Biochemist: The target is glutamyl-tRNA amidotransferase from Alphaproteobacteria.

Target sequence: MSLENKIDLKLTEALKNKEKNIFPTLRLIISAIKDLKISKKVREGYLKDNEVIGILKKMIKQRNDSCEAYKKAGRDDLLNNEKKEIEIINEFLPTQLNENETAKLCEDIVKNTNSNSMKDMGKVMGALKTKHGDILDFSVVNRILKTLLNK

Starting minibinder: LELAIKTLERHISEFRSFPRHAAAGDYGGEEAKEMLEIHLNRISGASPVVKKVAKMDFKEAINN

In silico complex, binder last:
């Protein structure tokens, strides 16, 4: 069962059970998926799981940014709403690698692609995205690769 | 102030696509009404936050 299909089923369940704290966030995910399908001119079928995961990670980053703004303004009510949405979105993400595990993957790819400088960044990022993109935090990846390749 | 602006922009962007999805029949009638209110409340909630953060940043700039 694809990740998009799991989200569709969860939305259907949340609407049936009138889970007002859950279905609006699920609907936003489905809307973002549909917008991406229009952008990519996908007319039928489900998105690949890695495409859905990319949407979810973007949505989480956007909500983390909002948490920071709402915290600065002292709006704990809005802050808590954003945090609840993050929790819902996180339910669909695979377990992410920690920093040590990420560093090992980055080192392995750098070694396997025979990379040694920042000119190789695009090649290494592309390989990581293709092989392991679902489980990597690419802000962490970018930081680690800058350390490995900045020679 | 930039993150507050980005937050308001996100809420508007999500709302901008709502009529298209509703017209496509994606929503039940009661769901559509609830989602409309949610979008409007998110925008109305974020707008004062932009104002408050802007005033805070201006006050900080004057004091430095």
């Amino acid at each position: 069962m694809s990740l998009e299909n799991k989200i569709d089923l969860k939305l259907t369940e949340a609407l049936k059970n009138k889970e007002k704290n859950i279905f609006p966030t699920l609907r936003l995910i489905i809307s973002a998926i549909k917008d991406l399908k229009i952008s990519k001119k996908v007319r039928e079928g489900y998105l690949k799981d890695n495409e859905v995961i990319g949407i979810l990670k973007k949505m989480i980053k956007q909500r983390n940014d909002s948490c920071e703004a709402y915290k600065k303004a002292g709006r704990d009510d809005l802050l808590n709403n954003e945090k609840k949405e993050i929790e819902i979105i996180n339910e669909f993400l695979p377990t992410q690698l920690n920093e040590n595990e990420t560093a090992k993957l980055c080192e392995d790819i750098v070694k396997n692609t025979n990379s040694n400088s920042m000119k190789d960044m695009g090649k290494v990022m592309g390989a990581l995205k293709t092989k392991h993109g679902d489980i990597l935090d690419f802000s962490v990846v970018n930081r680690i690769l800058k350390t490995l390749l900045n020679k | 102030l930039e993150l507050a602006i980005k937050t308001l922009e996100r809420h508007i962007s999500e709302f901008r696509s709502f009529p298209r999805h509703a017209a496509a029949g994606d929503y039940g009638g009661e769901e559509a009404k609830e989602m409309l209110e949610i979008h409007l409340n998110r925008i109305s909630g974020a707008s004062p936050v932009v104002k408050k953060v802007a005033k805070m940043d201006f006050k900080e700039a004057i004091n430095n």

Structural biologist: Every structure and effect on binding here is predicted by computer rather than measured.

Biochemist: The first round is E31D, in the binder's second helix. What does Glu31 touch?

Structural biologist: It rests against the target's Leu15 and Phe23 and forms a salt bridge with Arg27. Predicted affinity is about the same with the mutation. The shorter aspartate loses the bridge and only grazes the two hydrophobic residues, so those contacts seem dispensable.

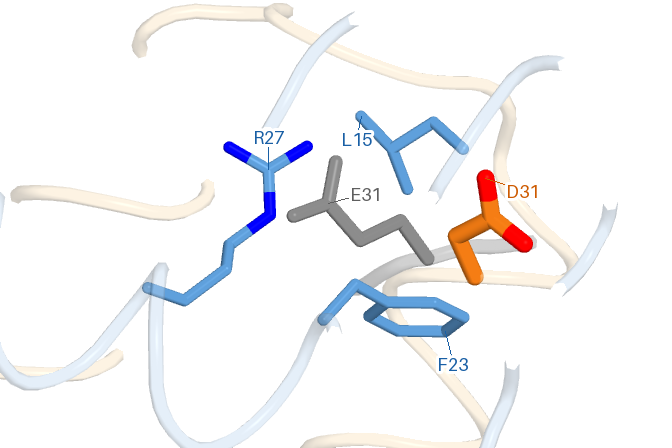
E31D beside target Leu15, Phe23 and Arg27, with the old side chain gray, the new one orange and target residues blue. The close-ups each come from a single predicted structure, whose polar contacts are dashed; some don't hold up in repeat predictions, and the text doesn't count them.

Biochemist: What about E34L, a turn further along?

Structural biologist: Glu34 lies against the target's Lys20 and Phe23, pairing with the lysine's charge. The swap leaves predicted affinity level. Leucine still touches both, and its hydrophobic surface may offset the lost salt bridge.

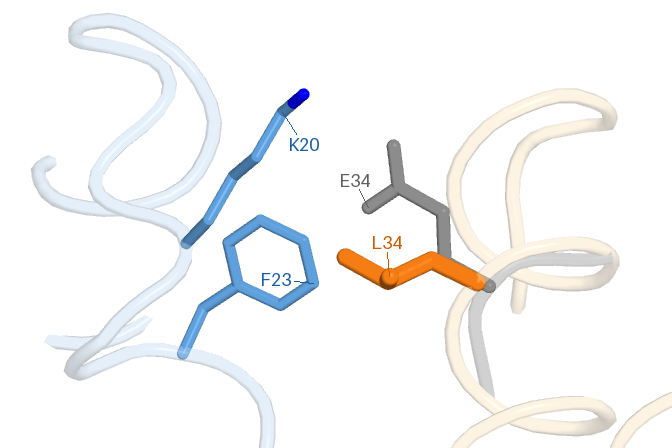
E34L with target Lys20 and Phe23.

Biochemist: And R20I, in the first helix?

Structural biologist: The binder's Arg20 makes a salt bridge to target Asp35. Predicted affinity hardly moves. Isoleucine finds no stable partner, and binder His21 loses its hydrogen bond to Asp35, suggesting that little depends on holding that aspartate.

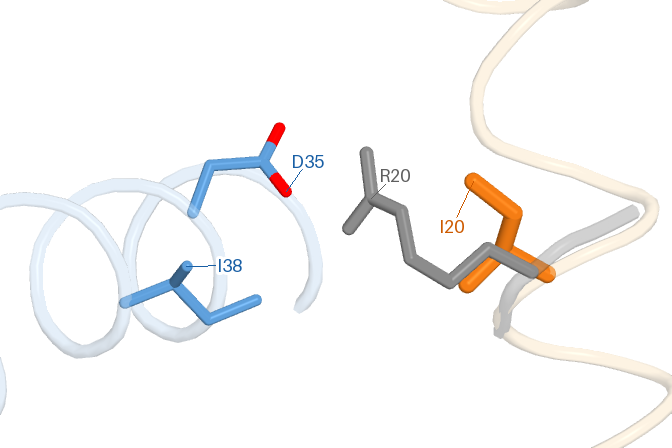
R20I near target Asp35 and Ile38.

Biochemist: How does E34D fare?

Structural biologist: It shortens the glutamate that meets target Lys20 and Phe23, with no real change in predicted affinity. Aspartate keeps the salt bridge and the phenylalanine contact. The position appears tolerant of both length and charge.

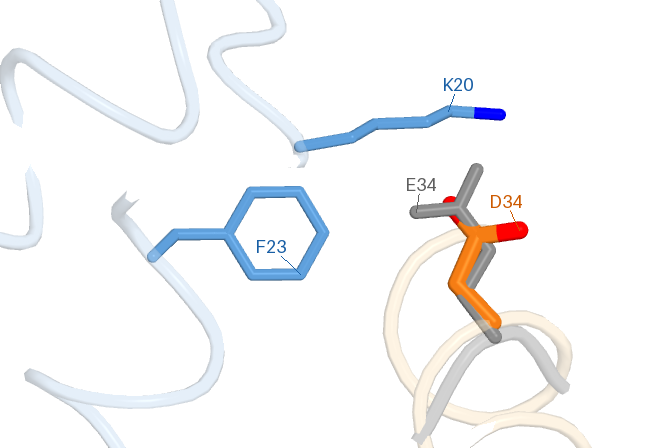
E34D with target Lys20 and Phe23.

Biochemist: Next is M35L, also in the second helix.

Structural biologist: Met35 nestles against the target's Phe23, Pro24 and Arg27. Predicted affinity holds steady. Leucine misses Arg27 but covers the other two, which is probably enough for this hydrophobic patch.

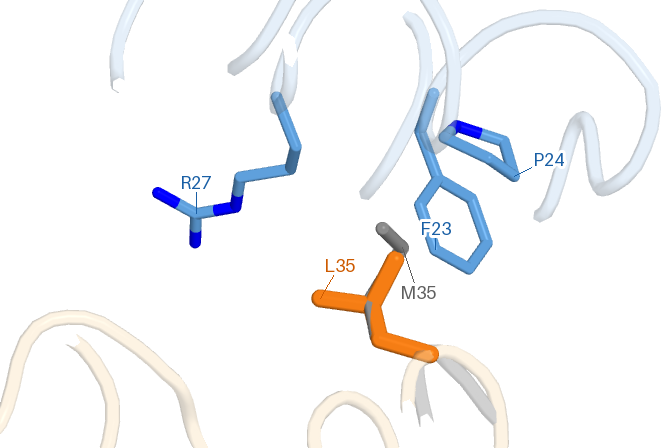
M35L against target Phe23, Pro24 and Arg27.

Biochemist: What happens with Y27L, in the loop between the helices?

Structural biologist: The binder's Tyr27 leans on the target's Arg27. With leucine, predicted affinity is similar. That contact survives, so an aromatic ring seems unnecessary, although binder His21 again loses its bond to target Asp35. The starting design remains the current lead.

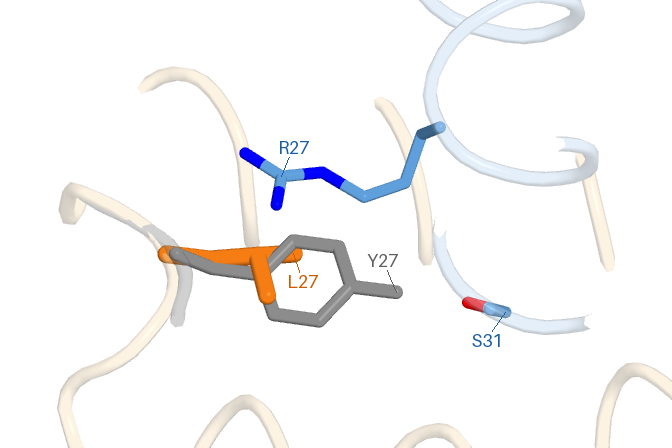
Y27L near target Arg27 and Ser31.

Biochemist: Then comes I38Y+G45D, both in the second helix.

Structural biologist: Ile38 touches target Pro24, while Gly45 just brushes Arg75 and Leu78. Predicted affinity is higher, and this becomes the current lead. Tyrosine keeps Pro24, reaches Leu28 and Glu85, and hydrogen-bonds to that glutamate. Asp45 settles against Leu78. The binder's Arg42 also gains contact with target Asn81 and no longer sits close to the like-charged Arg63. A ring with a polar tip plausibly suits this mixed surface, and replacing glycine may steady the helix, but neither mutation is tested alone.

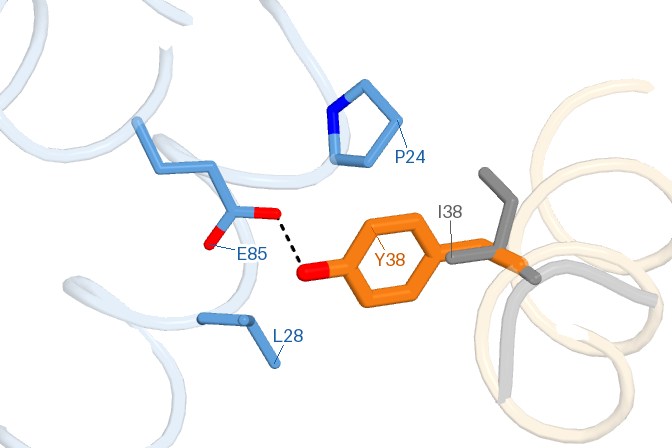
I38Y with target Pro24, Leu28 and Glu85.

Biochemist: What does A4F+E34L do to the current lead?

Structural biologist: Ala4, early in the first helix, only skims target Ala69, and Glu34 has its Lys20 and Phe23 contacts. The pair gives lower predicted affinity and is dropped. Leu34 keeps both neighbours without the salt bridge. Phe4 presses on target Ala69 and Ala73, while binder Val49 and Lys52 lose their hold on Ala73, and Asp26 loses a backbone hydrogen bond to target Arg27. Since E34L was neutral in the starting design, the likelier cause is the bulky ring crowding out the second helix.

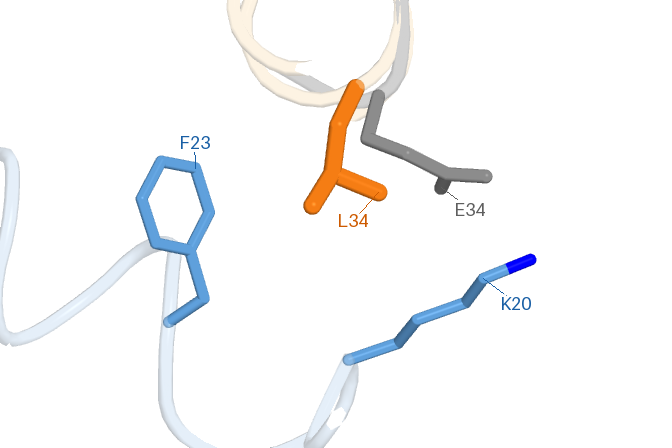
E34L beside target Lys20 and Phe23.

Biochemist: And A4E by itself?

Structural biologist: It replaces the same alanine, in faint contact with target Ala69. Here predicted affinity is higher, so Glu4 joins the current lead. It lies against Ala69, and binder Leu3 now does too, though Met56 leaves target Lys72. A flexible side chain may seat this helix end without phenylalanine's crowding. The nearby Lys72 could favor a negative charge, but no salt bridge to Glu4 appears.

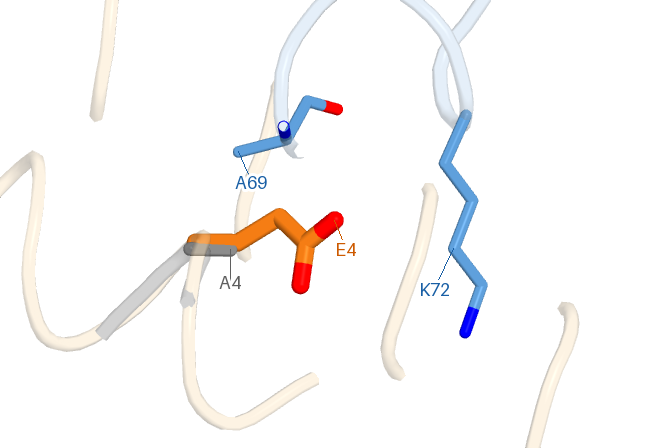
A4E near target Ala69 and Lys72.

Biochemist: What about E4S+V49I?

Structural biologist: Glu4 has that Ala69 contact, and Val49, in the second helix, sits against target Tyr70 and Ala73. Predicted affinity comes out lower, so neither is kept. Serine scarcely reaches Ala69, and binder Leu3 loses it. Isoleucine adds target Arg75 and Leu78, and binder Met56 regains Lys72, but Val53 slips off Ala73. Either the smaller residue at 4 or the larger one at 49 could be responsible.

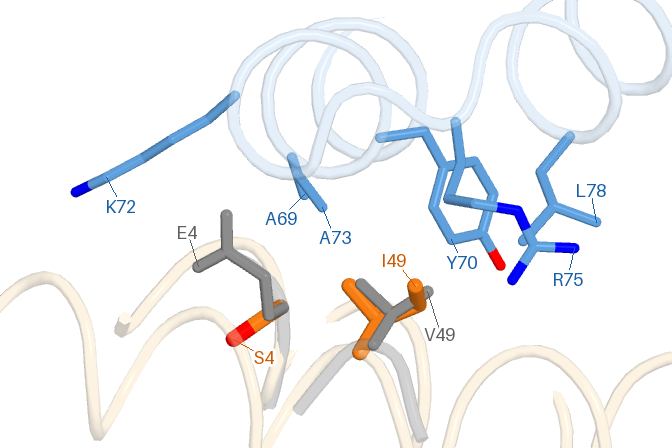
E4S+V49I among target Ala69, Tyr70, Lys72, Ala73, Arg75 and Leu78.

Biochemist: How does R20Y compare?

Structural biologist: It removes the arginine that pairs with target Asp35, and predicted affinity is essentially unchanged. Tyrosine merely grazes the target's Ile38. As with isoleucine, the salt bridge seems expendable.

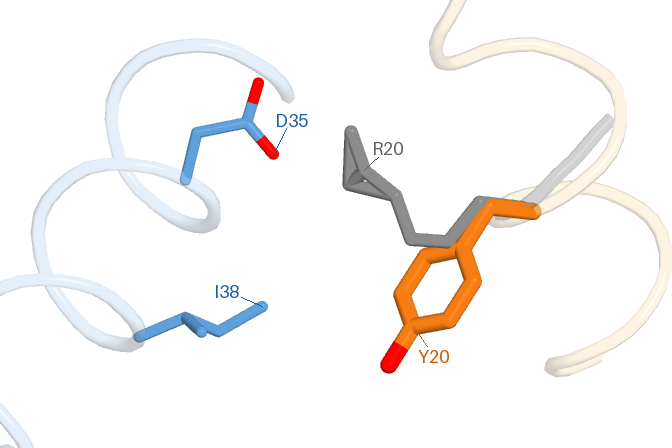
R20Y near target Asp35 and Ile38.

Biochemist: And A24N, at the end of the first helix?

Structural biologist: Ala24 has no consistent contact with the target. Predicted affinity stays put. Asparagine finds no partner either, which presumably explains the indifference.

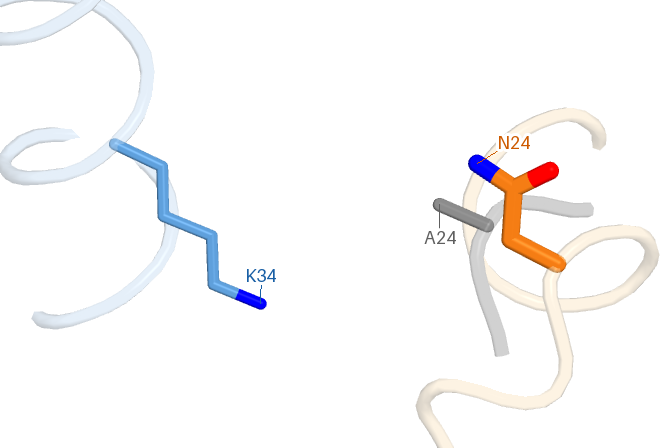
A24N near target Lys34.

Biochemist: R10E reverses a charge in the first helix. What surrounds Arg10?

Structural biologist: It lies along target Gln62 and Arg63, hydrogen-bonds to Ser66 and forms a salt bridge with Glu82. The reversal makes little difference to predicted affinity. Glutamate retains only Gln62. Removing a positive charge from beside Arg63 might offset the losses, but binder Lys6 and Arg42 now approach target Lys61 and Arg63, so the contacts give no clear explanation.

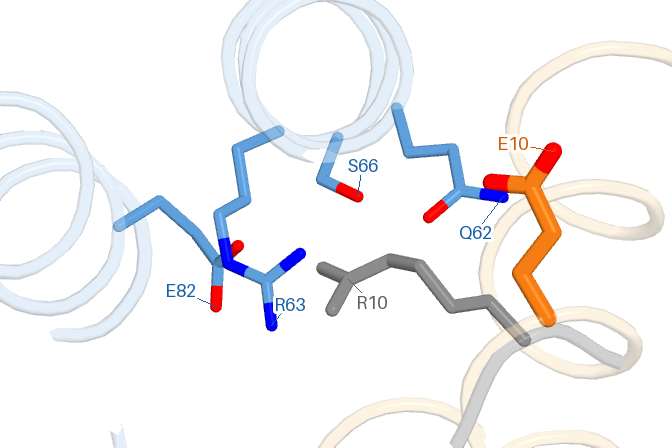
R10E with target Gln62, Arg63, Ser66 and Glu82.

Biochemist: What does D26E do in the loop?

Structural biologist: Asp26 makes a backbone hydrogen bond to target Arg27 and a salt bridge to Lys34. Predicted affinity is comparable. Glutamate preserves both and lies against the lysine, so either acid seems to serve.

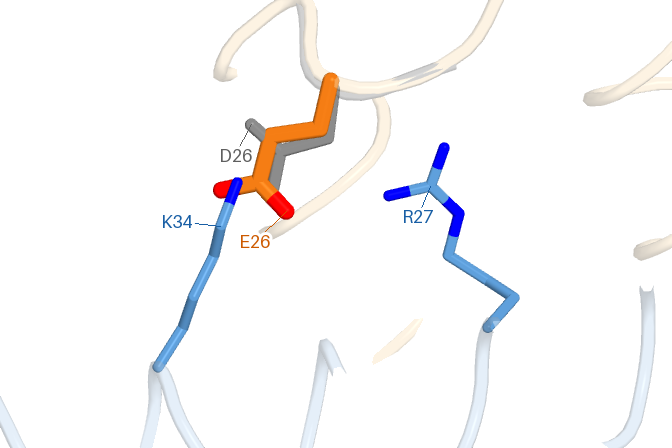
D26E with target Arg27 and Lys34.

Biochemist: Next is A32F, in the second helix.

Structural biologist: Ala32 makes no lasting contact with the target. Predicted affinity is higher with phenylalanine, which enters the current lead. Phe32 has no steady target contact either, and binder Glu31 loses touch with target Phe23, so the interface doesn't explain the gain. The ring might brace the binder's own fold, but that is a guess.

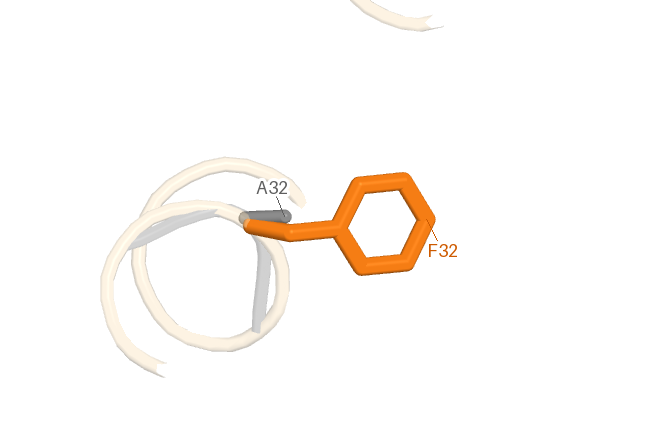
A32F, with no target residue close enough to be drawn.

Biochemist: How about R42K, further down that helix?

Structural biologist: Arg42 forms a salt bridge with target Glu85. Lysine brings no appreciable shift in predicted affinity. It pairs with both Glu82 and Glu85, so either positive residue appears to suit this acidic patch.

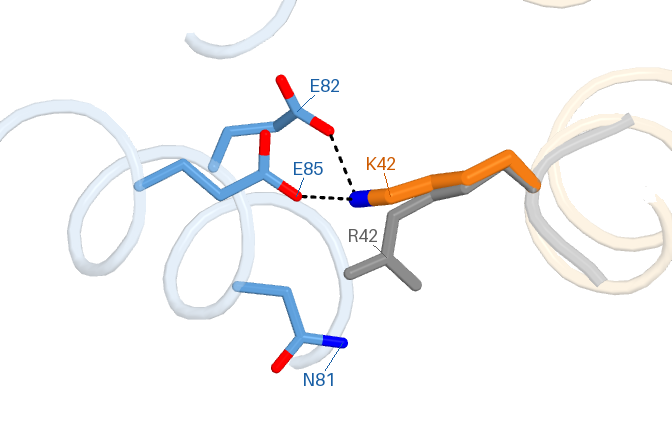
R42K near target Asn81, Glu82 and Glu85.

Biochemist: And S17A+R42K?

Structural biologist: Ser17, in the first helix, lightly brushes target Asp35, and Arg42 has its Glu85 bridge. Predicted affinity roughly matches the current lead's, so neither is adopted. Ala17 has no stable contact, Lys42 again pairs with both glutamates, and binder His21 leaves target Lys34. With R42K neutral alone, the serine probably contributes little.

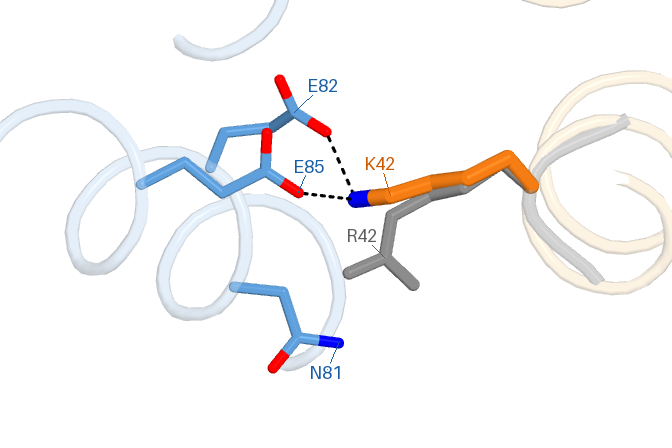
R42K beside target Asn81, Glu82 and Glu85.

Biochemist: Which design is best overall?

Structural biologist: The one carrying A4E+A32F+I38Y+G45D. Its predicted affinity is far higher than the starting design's, and its interface is modelled with confidence.

Final sequence: LELEIKTLERHISEFRSFPRHAAAGDYGGEEFKEMLEYHLNRISDASPVVKKVAKMDFKEAINN

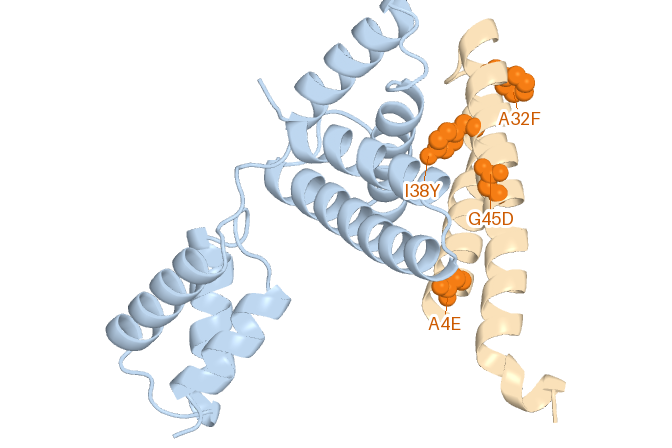
The final complex, with the target pale blue, the binder pale orange and side chains that differ from the start as orange spheres.

Biochemist: So what does this target want from a binder?

Structural biologist: The predictions favor two helices laid across its helical surface. On the first, they favor glutamate at 4, joining Leu3 against target Ala69. The binder's Thr7 and His11 hydrogen-bond to target Ser66 and Tyr70, and Glu14 pairs with Arg63, though none of those three is varied.

On the second helix, they favor Tyr38 and Asp45 as a pair, the tyrosine spanning target Pro24, Leu28 and Glu85 and the aspartate meeting Leu78. Methionine or leucine fits at 35, near target Pro24, and arginine or lysine at 42, facing Glu85. Phenylalanine is preferred at 32, for unclear reasons. In the loop, either acid at 26 pairs with target Lys34.

The salt bridges from binder positions 10, 20, 31 and 34 each look optional. What the predictions argue against is disturbing the fit around target Ala69 and Ala73, where binder Val49, Lys52 and Val53 also sit. That means caution with a bulky ring at 4, or with serine there alongside isoleucine at 49, even when the new side chain adds contacts of its own.